Student: The target is a superoxide dismutase copper/zinc binding domain-containing protein from Callorhinchus milii.

Target sequence: MKNIFVGKVQFAQCHINSQKNSELTGLILFRQKTEDSNIESRIKVNGLNPGKYAVGMFHAIHIHEYGERFESCESTGPHFNPYNRKHPLHVGDLSNVYLKSNTTILFYPNVKGTFFGSNSLYGRSVVVSENEDDKGNGSNKLSELDGNSGRSLSCCTIAVADNFLWLNVVEKLRFPG

Starting binder: VSKPYKQEDYLSKEDYEELDEMAKDYDNLSEEGQLKAELEMEELQLKKFEEYKAKMEEEERRQ

Modelled complex:
Amino acid sequence: MKNIFVGKVQFAQCHINSQKNSELTGLILFRQKTEDSNIESRIKVNGLNPGKYAVGMFHAIHIHEYGERFESCESTGPHFNPYNRKHPLHVGDLSNVYLKSNTTILFYPNVKGTFFGSNSLYGRSVVVSENEDDKGNGSNKLSELDGNSGRSLSCCTIAVADNFLWLNVVEKLRFPG
Amino acid sequence: VSKPYKQEDYLSKEDYEELDEMAKDYDNLSEEGQLKAELEMEELQLKKFEEYKAKMEEEERRQ
């Protein structure tokens, strides 16, 4: 079968920088081999203080429609929802993650969305929230909007990347400098 | 097209605690130690995902 366009492997990166209202840093990497492939992601988050937050907590992770302005997570807009679904069925309604120790490393073998076409995740944001997403099971309007996930702890804009970090960090292939 | 399961669908709280223990003192590990820890964590997560996926696909076939 002849495909009139052949999608290149897509790589993306999202650098979580420390901000005045965030104690988290991190690096989130994405790969999508083809338009028909799952998005794979590796999420590394640092900075939860074990002495202050010795009890583990779940935190919502969502993709928001806009990238951040001036390192402001308030500027990222609503959950990315190109198909006009209700929470928790937005494309951007990803997962809850357990953030306890100083370093958390998670591998997400199938992220919703795509890096191909007009509903691409490029240029959008990843937001880590203060609360767990209640998955629409709350008794209030916010449950249907954002799962009562609360304020943003940290965020990053999803940028186009080459394959370097994926090969070095995810596949553990070392390239001497 | 695979279904995009949420991570908490296939990782139990015990699994998350095991992952956290694997990452204990990660920043103080040698480069080799960090690589080993990362491979172990990724292997556990992928295993749990594939087990859950197989379970869900089997349940769908019985419907």

How does the binder sit?

Tutor: Its N-terminal loop runs along target residues D93 to N96 and L106 to K112. Helix 1 reaches the target's F58, Y98 and T103, while helix 2 lies over I105 to P109 and forms salt bridges with R42 and K172. All structures and outcomes here are computed, not measured. Each trial is compared with the reference, the best design so far.

Student: Binder Y26 rests on the target's T103 and I105. What does Y26->N do?

Tutor: It ranks far lower, with no reliable pose. Asparagine is probably too small and polar to cover that strand.

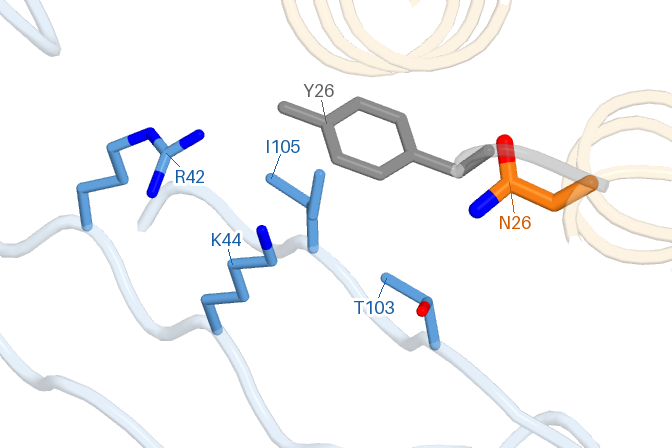
Y26->N near target T103 and I105, with the old side chain gray, the new one orange and target residues blue. Here and below, any dashes link polar atoms that lie close in one sampled model; the discussion ignores those that don't recur across predictions.

Student: Binder D27 hydrogen-bonds to target T103, and Q45 touches L106 and bonds to the backbone of I105 and F107. What about D27->Q/Q45->I?

Tutor: A large predicted loss, and the placement becomes uncertain. Isoleucine cannot make those side-chain hydrogen bonds, but either swap could be responsible.

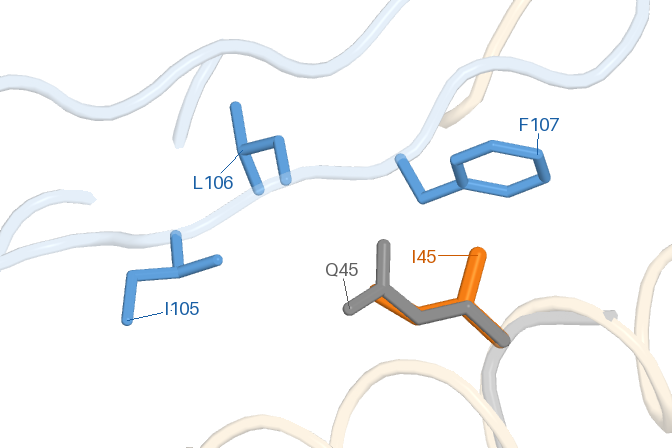
Q45->I beside target I105, L106 and F107.

Student: Binder Q7 touches target L106 and Y108 and bonds to S95 and F107. And Q7->E?

Tutor: That is predicted to be strongly deleterious, leaving no trustworthy pose. Glutamate loses the amide donor and probably puts a charge in hydrophobic surroundings.

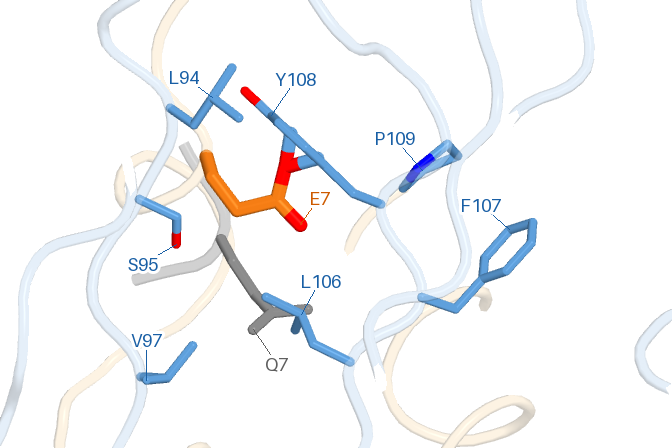
Q7->E among target S95, L106, F107 and Y108.

Student: What if D27->L alone replaces the binder's hydrogen-bond partner for target T103?

Tutor: It ranks far lower, without a dependable pose. Leucine cannot accept that bond, which suggests the site needs a polar group.

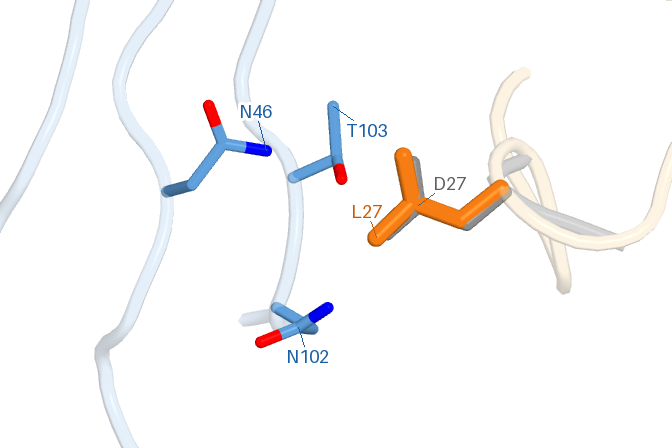
D27->L laid onto the earlier pose, near target N46, N102 and T103.

Student: Binder Y16 lies against target F58 and Y98. How does Y16->T fare?

Tutor: The predicted loss is large, and the pose is unresolved. Threonine likely cannot fill the space beside those rings.

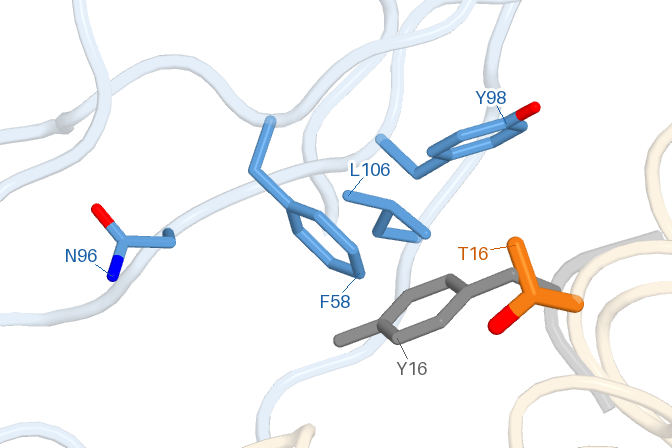
Y16->T near target F58, Y98 and L106.

Student: Binder E8 hydrogen-bonds to target S95 and N96 and forms a salt bridge with K135. What follows from E8->K?

Tutor: The design ranks lower. K8 finds no lasting partner and the binder shifts, losing loop contacts with target N110 and K112. Repulsion from K135 is a plausible cause.

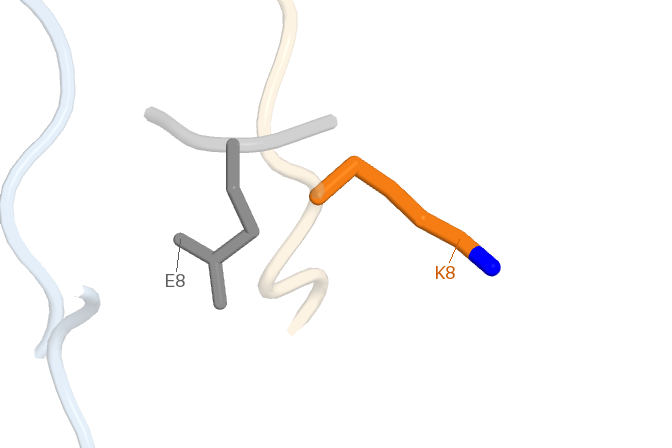
E8->K, with the old binder laid onto the new pose and no target residue close enough to draw.

Student: Binder F49, in helix 2, sits on target P109. What about F49->Y?

Tutor: It is predicted to be beneficial and becomes the reference. Y49 keeps P109 and adds N110, perhaps because the hydroxyl suits that polar neighbor. Binder L46 also reaches P109, while Q7 loses its contacts with target L106 and F107.

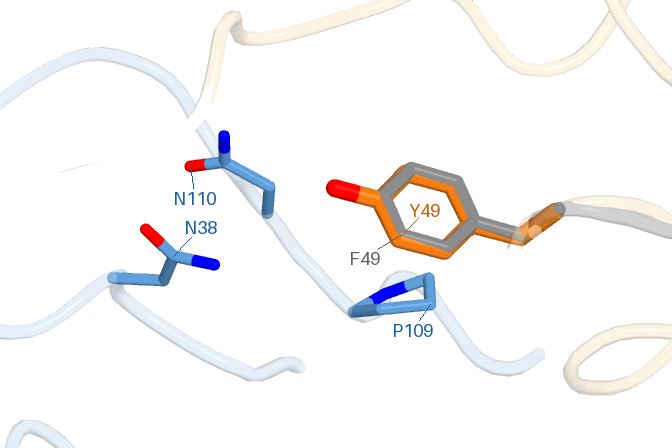
F49->Y beside target P109 and N110.

Student: With binder E8 paired to target K135 and L46 on P109, what does E8->Q/L46->V give?

Tutor: A predicted loss. Q8 still hydrogen-bonds to target N96 and K135 but has no salt bridge, and V46 touches F107 instead of P109. The lost charge may matter, though the swaps cannot be separated.

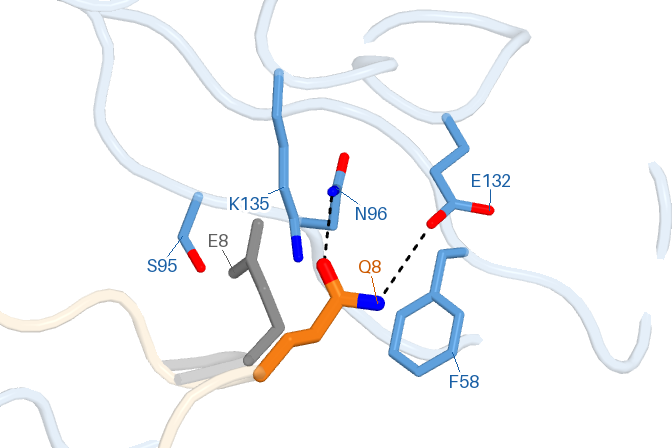
E8->Q near target F58, N96 and K135.

Student: Binder K6 bonds to the backbone of target D93 and L94, close to the like charge of K112. And K6->V?

Tutor: It ranks far lower. Valine only grazes L94. Those backbone bonds apparently outweigh any repulsion.

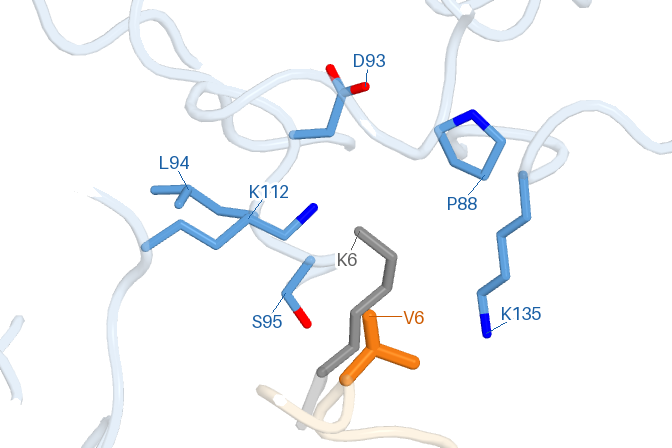
K6->V near target D93, L94 and K112.

Student: Binder D27 now bonds to target N102 and T103. What happens with D27->N?

Tutor: The swap is predicted to be deleterious. N27 only brushes target N46, N102 and T103. Polarity alone seems insufficient, perhaps because a carboxylate accepts these bonds better.

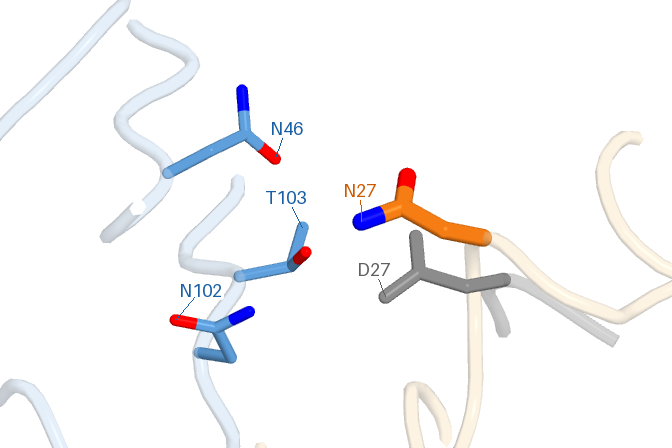
D27->N beside target N46, N102 and T103.

Student: Binder Q7 currently touches target Y108 and bonds through its backbone to S95. What about Q7->M?

Tutor: This ranks higher and is carried forward. M7 keeps the backbone bond and nestles among target S95, V97, L106 and Y108. A flexible, nonpolar chain likely suits this patch, consistent with the glutamate result. Binder Y5 also gains a backbone bond to Y108.

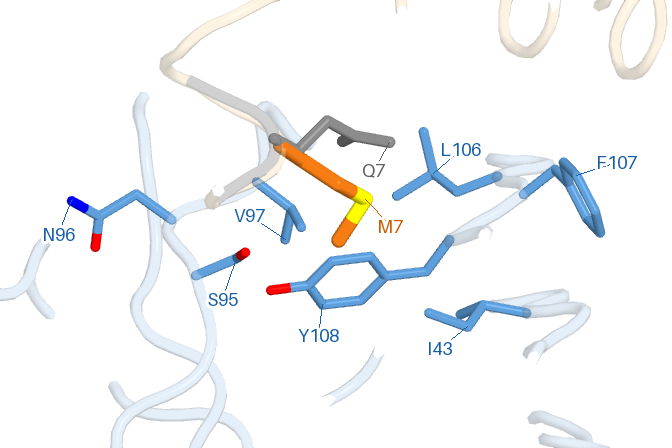
Q7->M among target S95, V97, L106 and Y108.

Student: Binder Y26 covers target T103 and I105 and now bonds to K44, while Y49 touches P109 and N110. How does Y26->T/Y49->V do?

Tutor: It ranks lower. T26 has no persistent contact, V49 keeps only P109, and binder D27 loses its bond to T103. Both sites lose a ring, so either could explain it.

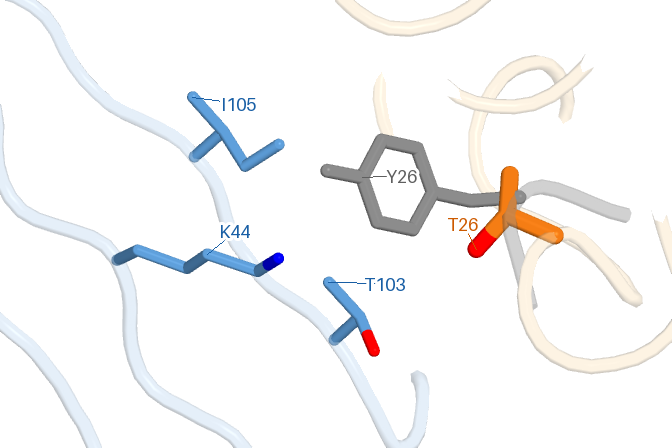
Y26->T near target K44, T103 and I105.

Student: What does K6->I do, given the binder lysine's bonds to the backbone of target D93 and L94?

Tutor: The prediction is a loss. I6 lies against target L94 and K135, and binder Y5 loses its bond to Y108. As with valine, nonpolar contact seems a poor substitute for lysine's hydrogen bonds.

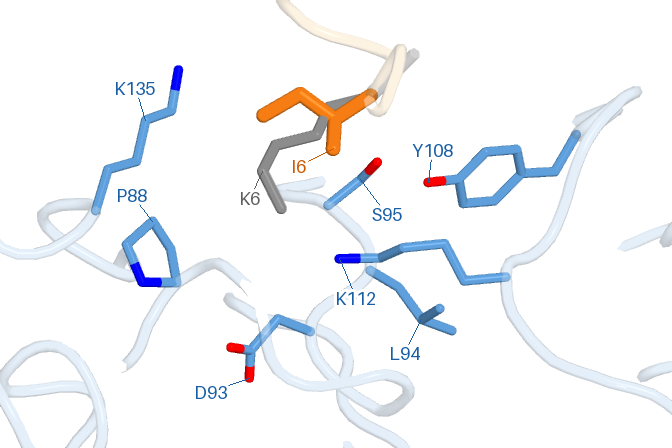
K6->I near target D93, L94 and K135.

Student: Binder M41, in helix 2, leans on target I105. And M41->Q?

Tutor: It is predicted to be deleterious. Q41 bonds to the I105 backbone, but binder Y26 leaves I105 and D27 loses T103. Methionine probably supports a hydrophobic cluster that the new bond cannot replace.

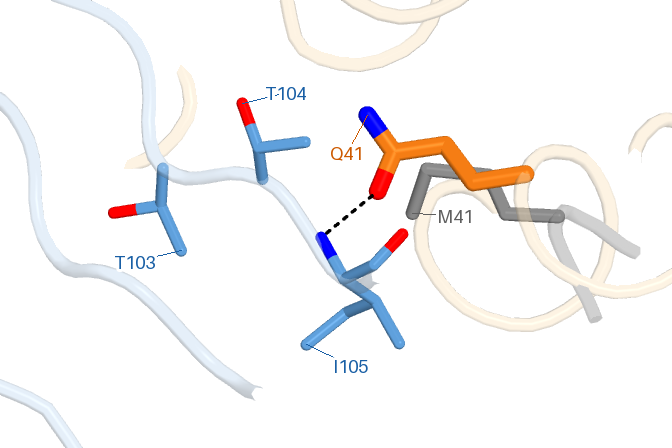
M41->Q beside target T103, T104 and I105.

Student: Binder P4 touches target K112. Y16 contacts F58, Y98 and L106 and bonds to the N96 backbone. What about P4->Y/Y16->F?

Tutor: A predicted gain, giving a new reference. Y4 spreads over target N110, V111 and K112, while F16 keeps the packing without the hydrogen bond. The broader loop contact may help, but neither swap is tested alone.

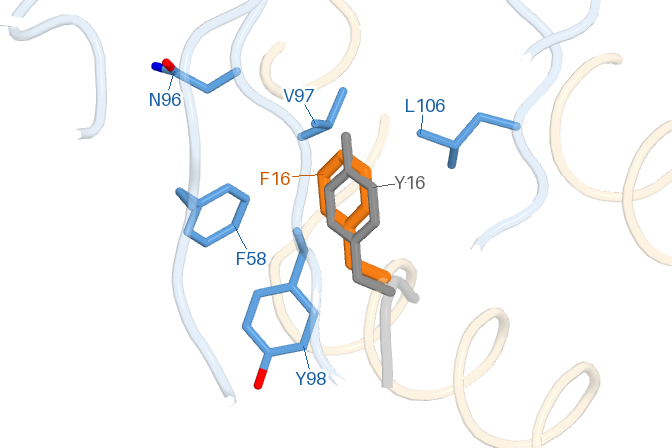
Y16->F among target F58, N96, Y98 and L106.

Student: Binder E38 forms a salt bridge with target K44 and touches I105, and L39 touches L173. What comes of E38->Y/L39->H?

Tutor: The pair is predicted to be neutral, so the reference stays. Y38 meets target F107, V169 and L173 to F175, while H39 has no stable partner. The new packing may just offset the lost contacts.

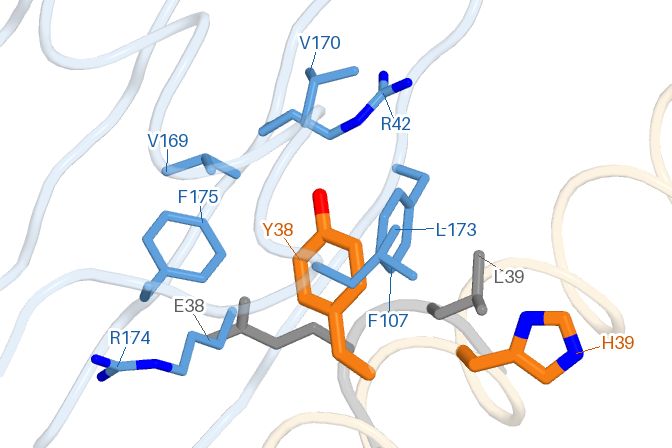
E38->Y/L39->H near target F107, V169, L173, R174 and F175.

Student: Binder F16 sits against target F58, Y98 and L106. What about F16->I?

Tutor: It ranks far lower. I16 retains F58 and Y98 but misses L106, and binder K13 and E17 lose contacts with Y98. Taken with threonine, this suggests a need for an aromatic ring, beyond mere hydrophobicity.

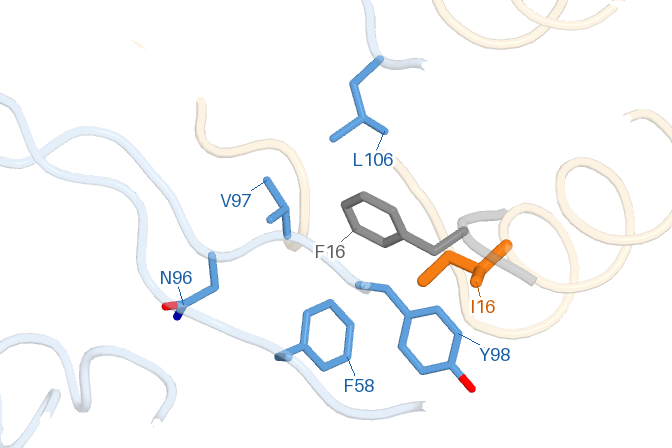
F16->I near target F58, Y98 and L106.

Student: Which design is best overall?

Tutor: The one carrying P4->Y/Q7->M/Y16->F/F49->Y. It ranks far higher than the start, with a confidently predicted interface.

Final binder: VSKYYKMEDYLSKEDFEELDEMAKDYDNLSEEGQLKAELEMEELQLKKYEEYKAKMEEEERRQ

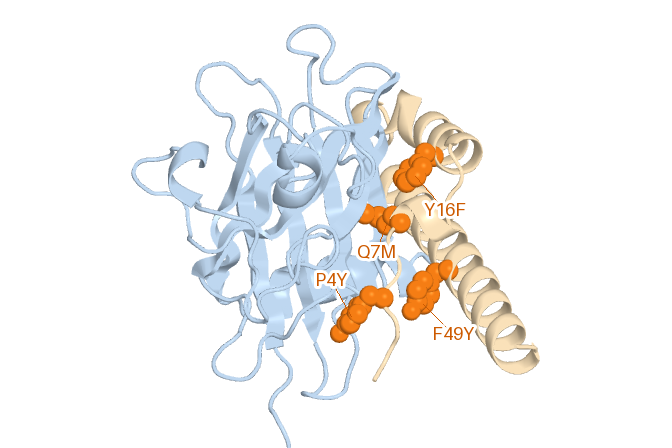
The final complex, with the target pale blue, the binder pale orange and the changed side chains as orange spheres.

Student: So what does this target want from a binder?

Tutor: The predictions favor hydrophobic packing framed by specific polar bonds. For packing, they prefer binder methionine at 7 against target V97, L106 and Y108, an aromatic at 16 against F58 and Y98, and Y26 with M41 over I105. Tyrosine at 49 suits the target's P109 and N110, and tyrosine at 4 may help nearby, though its own share is unknown.

For polar bonds, they favor binder K6 at the target's D93 and L94 backbone, E8 at N96 and K135, and D27 at T103.

They disfavor small replacements for the rings at binder positions 16 and 26, branched nonpolar residues at 6, an acid at 7, a positive charge at 8, loss of the aspartate at 27, and glutamine at 41.